The starting design is a helical minibinder of 88 residues that rests its first two helices against a tetratricopeptide repeat group 5 domain-containing protein from Actinomycetes. The target shown may be just one domain of that protein. All structures and binding outcomes here come from computation, not measurement.

Target sequence: MTDSWEAKIDDFWANADDSDPDKVLRDIRALIAECPEQDGRAYFELASAHDFLANEAQAVALYREALQLGLDAEREPQAKIQLASTLRNLGQSGEAIEILEQLESDETTGSAAQAFLALALFDSGRKSTALKVALRALAPTLPLYRRSVLGYADELPAD

Starting binder: MSEEERERIIEELARVAREAIRELARGHGQHRELRQRIAELLRELVEAIRSGDDAAARELAEELARALRRVGEFFVRRLEEIIERLRA

Predicted complex (target, then binder):
Amino acid sequence: MTDSWEAKIDDFWANADDSDPDKVLRDIRALIAECPEQDGRAYFELASAHDFLANEAQAVALYREALQLGLDAEREPQAKIQLASTLRNLGQSGEAIEILEQLESDETTGSAAQAFLALALFDSGRKSTALKVALRALAPTLPLYRRSVLGYADELPAD
Amino acid sequence: MSEEERERIIEELARVAREAIRELARGHGQHRELRQRIAELLRELVEAIRSGDDAAARELAEELARALRRVGEFFVRRLEEIIERLRA
């Protein structure tokens, strides 16, 4: 383990038990007090702990704070995807769509942004657009039929 | 291999295990025993690598691959790429 605080966060996630939510929150809050950095990483971990416990409204607020304070290149797309997914769970699909439309595929998260975008579009009633997004994310993974799938996706009706 | 290269490989292994543990925590179900097993295997593998115990490192990497397969093949592929560099 290369960073003492990061190693403690890793141990926390290895052992977190959602059947004991008070302990989860006590443990993560103690670790946050020890965070050596001033960026948003402590807020990101706290948001993720609330998300783990299904405390979606709390998680949303904390993800926003984490992003406002600034996150490294690996955490930032994860925070945005997790924020959007949590907003969707709260029925706020419009904001989830806005966040996810701005995200691109990357090595860490792959096409997760597009997958969650399709889910948010589906919840908002834009089912044809949702399918189009999902098929466009899927097509590059196909060794054959890539062009056919993209072509048929383009032919789907407008919502 | 240099001490710097060994520690970089260890850091990359820790990153793969961390990502797998977090992926399990995002899903339905608790998966706590699997998360704990992955963390334990990583600690043992790191110790074997630092001590130069190649036989133990090989066995532990295979056990970690089996645990990671229960999370997803993506994690197994990343582990195997890192382990190949350890042998180089």
């Amino acid at each position: 383990m290369t960073d003492s605080w990061e190693a403690k966060i890793d141990d926390f996630w290895a052992n977190a038990d959602d059947s004991d939510p008070d302990k989860v929150l006590r443990d993560i809050r103690a670790l946050i007090a020890e965070c050596p950095e001033q960026d948003g990483r402590a807020y990101f971990e706290l948001a993720s702990a609330h998300d783990f416990l299904a405390n979606e409204a709390q998680a949303v607020a904390l993800y926003r704070e984490a992003l406002q304070l600034g996150l490294d290149a690996e955490r930032e797309p994860q925070a945005k995807i997790q924020l959007a997914s949590t907003l969707r769970n709260l029925g706020q699909s419009g904001e989830a769509i806005e966040i996810l439309e701005q995200l691109e595929s990357d090595e860490t998260t792959g096409s997760a942004a597009q997958a969650f975008l399709a889910l948010a579009l589906f919840d908002s009633g834009r089912k044809s657009t949702a399918l189009k997004v999902a098929l466009r994310a899927l097509a590059p993974t196909l060794p054959l039929y890539r062009r056919s799938v993209l072509g048929y996706a383009d032919e789907l009706p407008a919502d | 291999m240099s001490e710097e290269e060994r520690e970089r490989i260890i850091e990359e292994l820790a990153r793969v295990a961390r990502e797998a543990i977090r992926e399990l925590a995002r899903g339905h179900g608790q998966h706590r025993e699997l998360r704990q097993r992955i963390a334990e295997l990583l600690r043992e593998l790191v110790e074997a690598i630092r001590s130069g115990d190649d036989a133990a490192a090989r066995e532990l990497a295979e056990e970690l691959a089996r645990a990671l397969r229960r999370v997803g093949e993506f994690f197994v592929r990343r582990l195997e790429e890192i382990i190949e560099r350890l042998r180089a």

On the binder's first helix, I21, R22 and A25 lie against the target's W13, with I21 also reaching A14 and A25 reaching F52. Binder residues R15, R18 and R22 form salt bridges with the target's E74, D10 and E45, respectively, and R26 hydrogen bonds to the target's Q82. From the second helix, R32, R35 and Q36 meet the target stretch from W13 to D17, while R43 pairs with the target's D11.

Each trial mutates the best binder so far, called the reference, and is compared with it.

## Trial 1: Positions 18 and 21

Following R to D at position 18 and I to L at position 21, how does the binder compare with the reference? It is predicted to bind far worse, and no reliable complex emerges.

In the reference, R18 forms a salt bridge with the target's D10, and I21 rests against the target's W13 and A14. Aspartate would replace an attraction with a repulsion, while leucine shifts the branch point of a close-fitting side chain. Either could be responsible, and neither is kept.

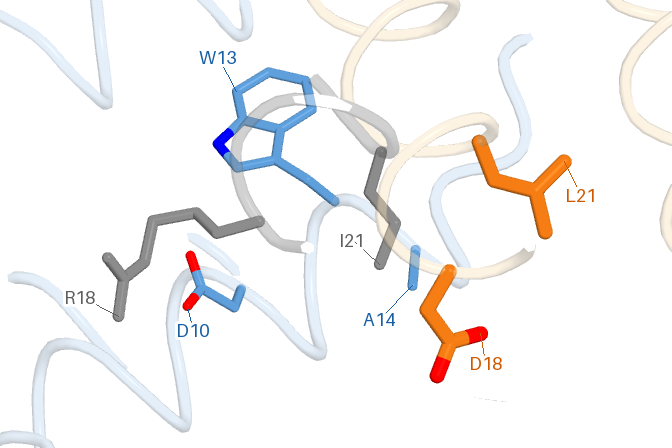
R to D at position 18 and I to L at position 21 near the target's D10, W13 and A14, with old side chains gray, new ones orange and target residues blue. Each close-up shows one of several predicted models, with close polar atoms joined by dashes; the text follows the consensus of the predictions, so the two can differ.

## Trial 2: Position 35

Should we worry that R to Y at position 35 might wreck binding? Yes, binding is predicted to worsen greatly.

R35, on the second helix, hydrogen bonds to the backbone of the target's W13 and A16 and leans against A14. Arginine can donate several hydrogen bonds from the tip of a flexible chain, an arrangement that tyrosine's rigid ring and single hydroxyl probably cannot copy. The variant has no dependable placement, so arginine stays.

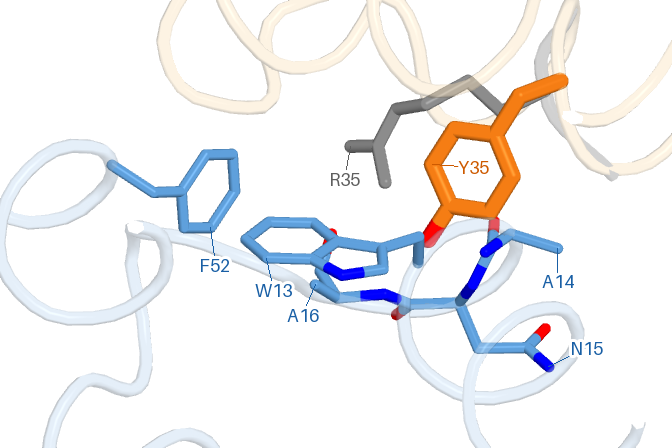
R to Y at position 35, overlaid on the reference pose, with target residues W13 to A16 and F52.

## Trial 3: Position 35

Is the variant with R to N at position 35 predicted to strengthen or weaken binding? It is predicted to weaken it sharply, leaving the binder's position uncertain.

Asparagine can donate hydrogen bonds, but it is neutral and much shorter than arginine. It probably cannot reach the target backbone at W13 and A16, which suggests that polarity alone is not enough. The reference stands.

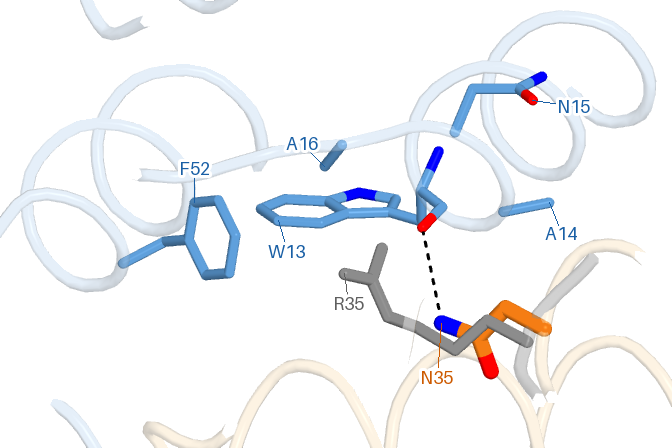
R to N at position 35, with target residues W13 to A16 and F52.

## Trial 4: Positions 11 and 21

What is the expected binding outcome of E to R at position 11 together with I to L at position 21? Probably much diminished binding, with no trustworthy model of the complex.

E11, on the first helix, makes no lasting target contact, whereas I21 sits against the target's W13 and A14. Leucine at 21 has now appeared in two large setbacks, hinting that isoleucine's shape matters. It is never tested alone, however, and the charge reversal at 11 could also contribute. Both mutations are dropped.

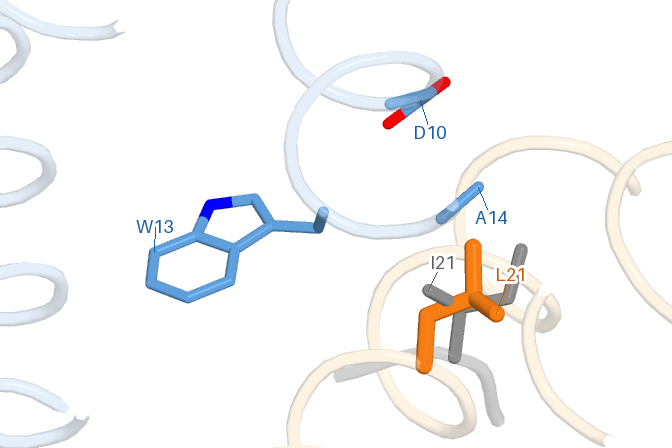
I to L at position 21, with the target's D10, W13 and A14.

## Trial 5: Position 35

With R to W at position 35, how does the binder compare with the reference? Its predicted binding is far worse.

Tryptophan offers a broad surface and one hydrogen bond donor, yet the variant finds no convincing way to dock. The bulky ring seems a poor substitute for a slender arginine reaching the target backbone at W13 and A16. R35 remains.

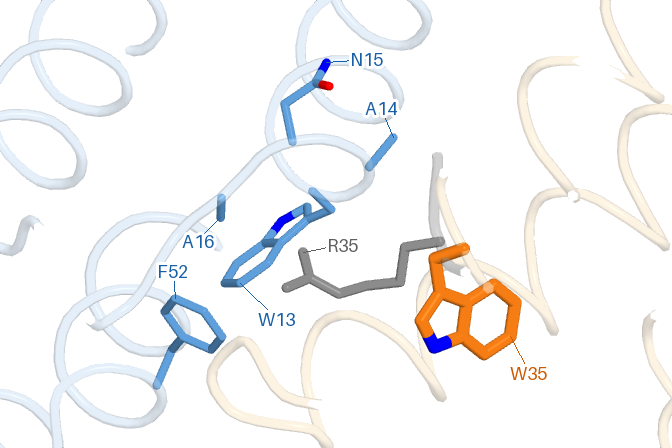
R to W at position 35, superimposed on the reference pose, with target residues W13 to A16 and F52.

## Trial 6: Position 22

Is there reason to fear that R to L at position 22 will spoil binding? Yes, a large loss is predicted, and the complex can no longer be modelled with confidence.

R22 does two jobs from the first helix: it lies along the target's W13 and forms a salt bridge with the target's E45. Leucine could supply hydrophobic contact but has nothing to offer the carboxylate, which may explain the loss. The mutation is set aside.

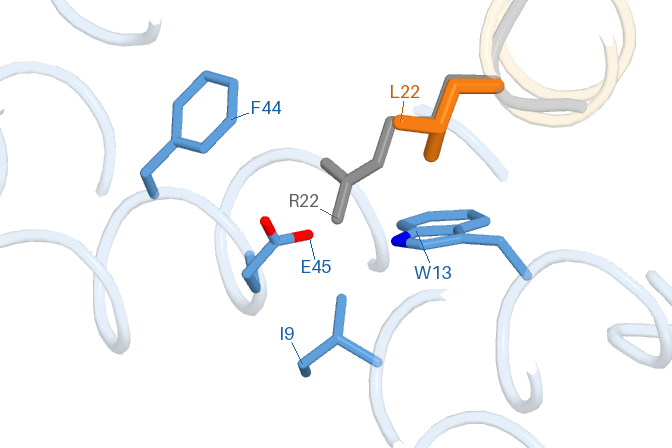
R to L at position 22, with the target's I9, W13, F44 and E45.

## Trial 7: Positions 25 and 50

Are A to K at position 25 and R to H at position 50 predicted to strengthen or weaken binding? Together they are predicted to weaken it greatly, with no settled binding mode.

A25 faces the aromatic rings of the target's W13 and F52, while R50, on the second helix, has no consistent target contact. Placing a charged lysine against that nonpolar patch is the likelier problem, though the pair cannot be separated. Neither is retained.

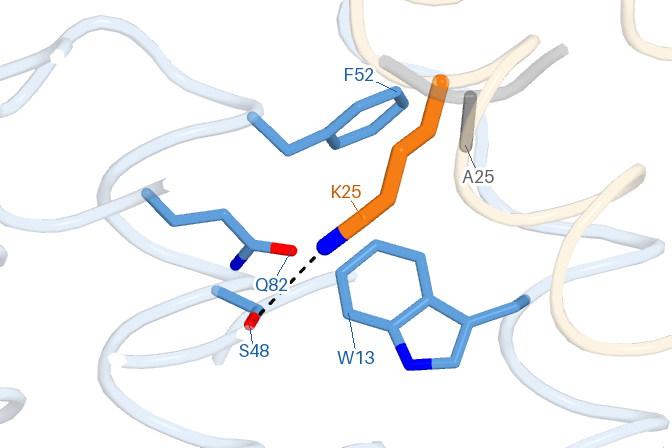
A to K at position 25, with the target's W13, S48, F52 and Q82.

## Trial 8: Positions 26 and 42

What should we expect from R to P at position 26 with L to I at position 42? Probably far weaker binding, as the prediction yields no credible complex.

Proline cannot make R26's hydrogen bond to the target's Q82, and its lack of a backbone NH may distort the first helix. L42, on the second helix, has no regular contact with the target, but changing it could disturb the binder's own packing. The cause is unresolved, and the reference is unchanged.

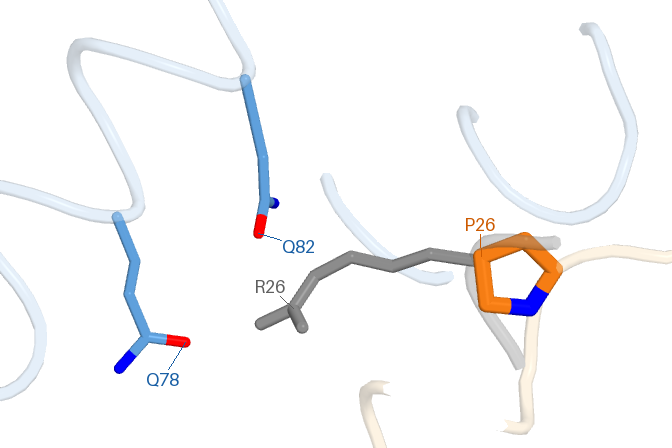
R to P at position 26, with the target's Q78 and Q82.

## Trial 9: Position 35

After R to L at position 35, how does the binder measure up to the reference? It is predicted to bind much worse, without a reliable pose.

Leucine might cover the target's A14, but its side chain cannot hydrogen bond to the backbone at W13 and A16. Aromatic, short polar and aliphatic replacements have all fared badly, suggesting that this site needs arginine's combination of reach, donors and charge. R35 is kept.

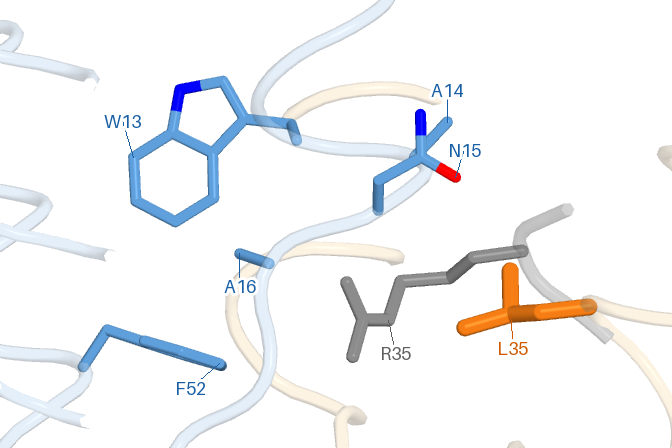
R to L at position 35, placed on the reference pose, with target residues W13 to A16 and F52.

## Trial 10: Position 30

Should we worry that Q to N at position 30 might damage binding? No, it is predicted to enhance it.

Q30 sits in the loop between the binder's first two helices and only grazes the target's D17 and D18. The shorter N30 brushes D18 alone, so the contacts do not explain the gain. Asparagine often suits turns and may help the loop hold its shape. This variant becomes the reference.

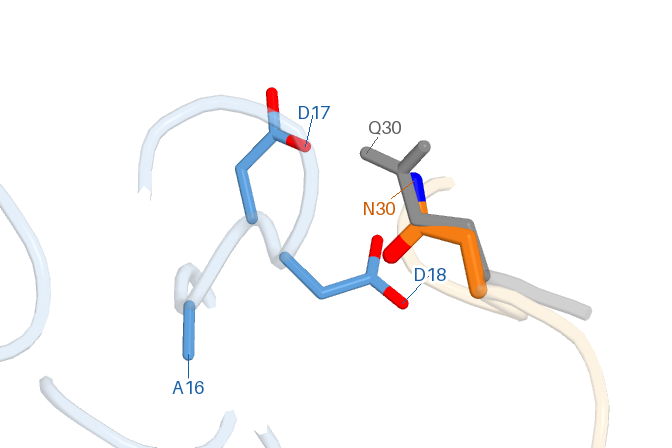
Q to N at position 30, with the target's A16, D17 and D18.

## Trial 11: Position 25

Is A to I at position 25 predicted to strengthen or weaken binding? It is predicted to strengthen it.

Isoleucine meets the same target residues as alanine, W13 and F52, but its larger hydrophobic side chain probably covers their rings more fully. The binder's R22 also regains contact with W13, which it has in the starting model but not in the reference. I25 is carried forward alongside N30.

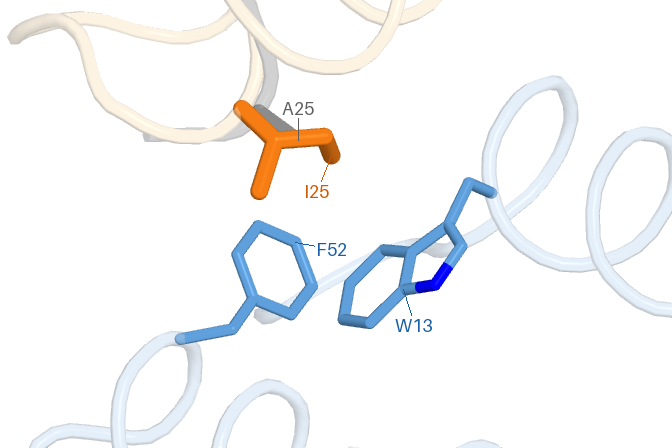
A to I at position 25, with the target's W13 and F52.

## Trial 12: Position 25

What is the expected binding outcome of I to D at position 25? Probably severely diminished binding, with the binder no longer placed confidently.

Aspartate trades a hydrocarbon surface for a carboxylate that is costly to strip of water, and the target's W13 and F52 offer little compensation. Together with the lysine variant, this suggests that the patch disfavors charge of either sign. I25 stays.

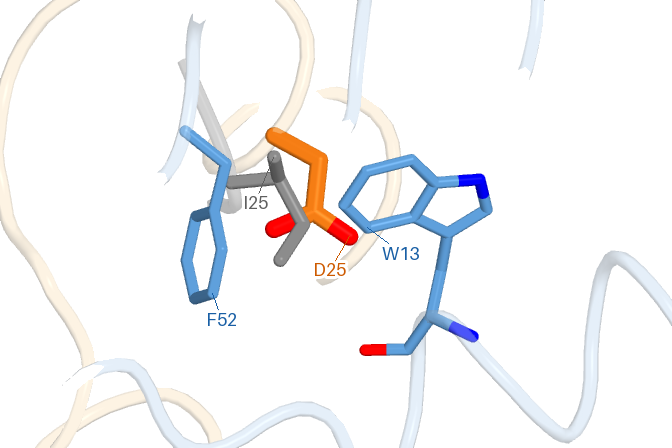
I to D at position 25, with the target's W13 and F52.

## Trial 13: Position 22

Following R to N at position 22, how does the binder compare with the reference? It is predicted to bind worse.

In this reference, R22 lies against the target's W13 and bridges to both D10 and E45, despite the nearby positive charge of the target's R75. N22 loses all of these and merely skims the target's Q78. Elsewhere, the binder's R26 loses a hydrogen bond it makes here to Q78, while R15 recovers its salt bridge with the target's E74. As with leucine, removing the long, positive side chain appears costly, so R22 is retained.

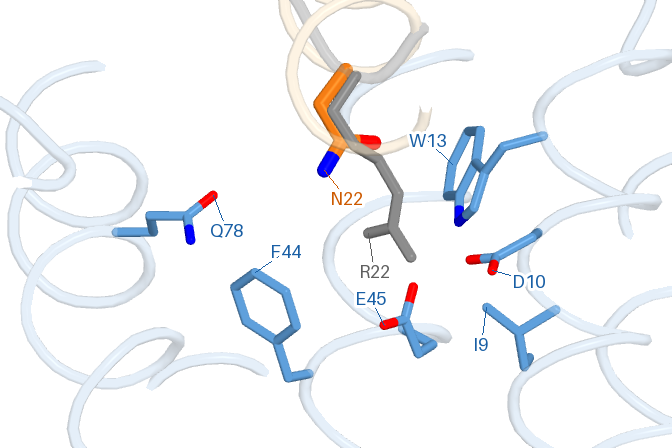
R to N at position 22, with the target's I9, D10, W13, F44, E45 and Q78.

## Trial 14: Positions 19 and 58

Is there reason to fear that E to L at position 19 and R to A at position 58 will spoil binding? No, the pair is predicted to improve it.

E19, on the first helix, holds a negative charge close to the target's E74. L19 removes that repulsion and touches T108 in a target loop. The neighboring binder residue R15 now lies against E74, forms a salt bridge with it and hydrogen bonds to T108. Position 58, on the third helix, has no persistent target contact before or after. The contacts point toward position 19, but neither mutation is tested alone. Both enter the reference.

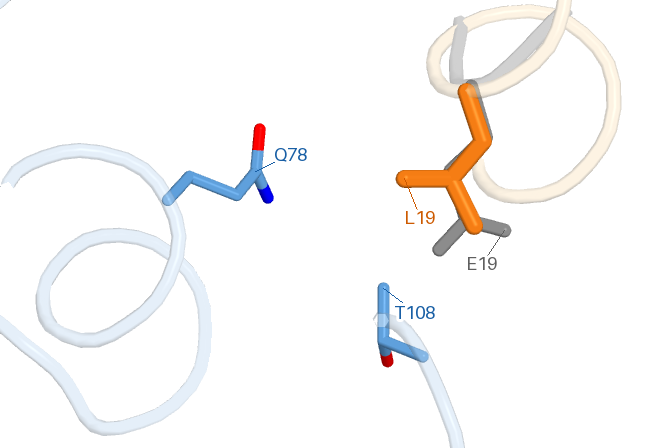
E to L at position 19, with the target's Q78 and T108.

## Trial 15: Position 25

Is I to L at position 25 predicted to strengthen or weaken binding? Neither; predicted binding stays about the same.

Leucine nestles against the target's W13 and F52 as isoleucine does. The two share size and hydrophobicity, which seem to matter more here than where the chain branches. With no clear gain, the reference keeps I25.

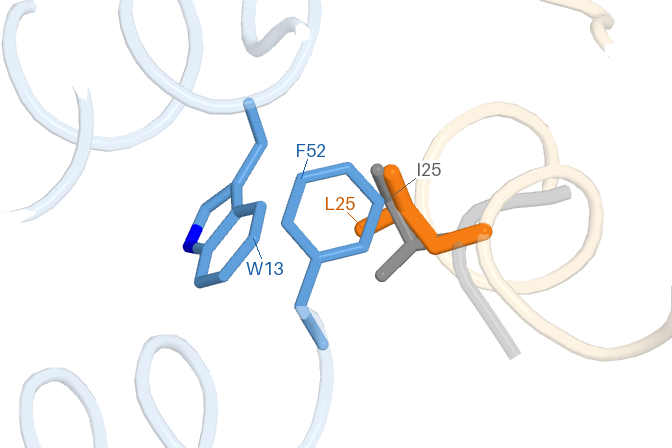
I to L at position 25, with the target's W13 and F52.

## Trial 16: Position 19

What is the expected binding outcome of L to N at position 19? Probably unchanged binding.

N19 gives up leucine's contact with the target's T108, and the binder's R15 loses its hydrogen bond to that residue. These contacts therefore appear dispensable. Leucine and asparagine are both neutral, so any benefit at this position more likely comes from removing glutamate's charge near the target's E74. L19 stays.

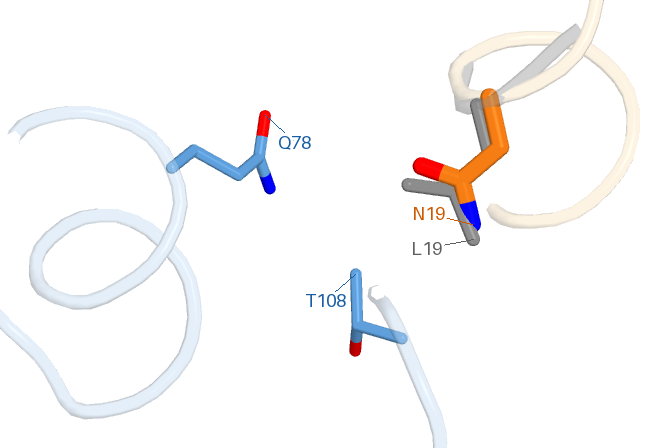
L to N at position 19, with the target's Q78 and T108.

## The resulting design

The best design is the one from trial 14, which carries E to L at position 19, A to I at position 25, Q to N at position 30 and R to A at position 58. It is predicted to bind far better than the starting design, with a confidently modelled interface.

Final binder: MSEEERERIIEELARVARLAIRELIRGHGNHRELRQRIAELLRELVEAIRSGDDAAAAELAEELARALRRVGEFFVRRLEEIIERLRA

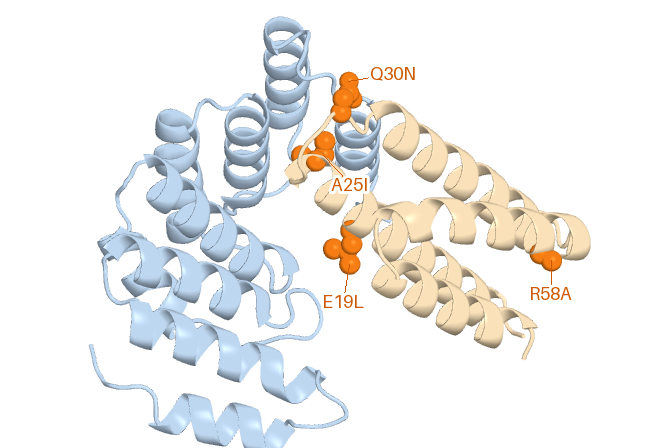
The whole final complex, with the target pale blue, the binder pale orange and the side chains that differ from the start as orange spheres.

## What this target wants

The predictions favor a hydrophobic center surrounded by arginines. The target's W13 and F52 are best met by isoleucine or leucine at binder position 25, with I21 alongside covering W13 and A14. Arginine is favored at binder position 35, where it reaches the target backbone at W13 and A16, and at position 22, where it spans W13 and E45. Every replacement tried at those two positions lowers predicted binding.

Around the edge, the binder's R15, R18 and fourth-helix R78 pair with the target's E74, D10 and E107, respectively. Binder residues R26, R32 and Q36 meet the target's Q82, D17 and N15. None of these binder residues is mutated alone, so their individual worth is uncertain. Asparagine is favored over glutamine at loop position 30, and either neutral residue tried at position 19 appears to serve.

The predictions argue most clearly against giving up R22 or R35 and against placing a charge at position 25. More tentatively, they disfavor acidic residues facing the target's D10 or E74, leucine at position 21 and proline at position 26.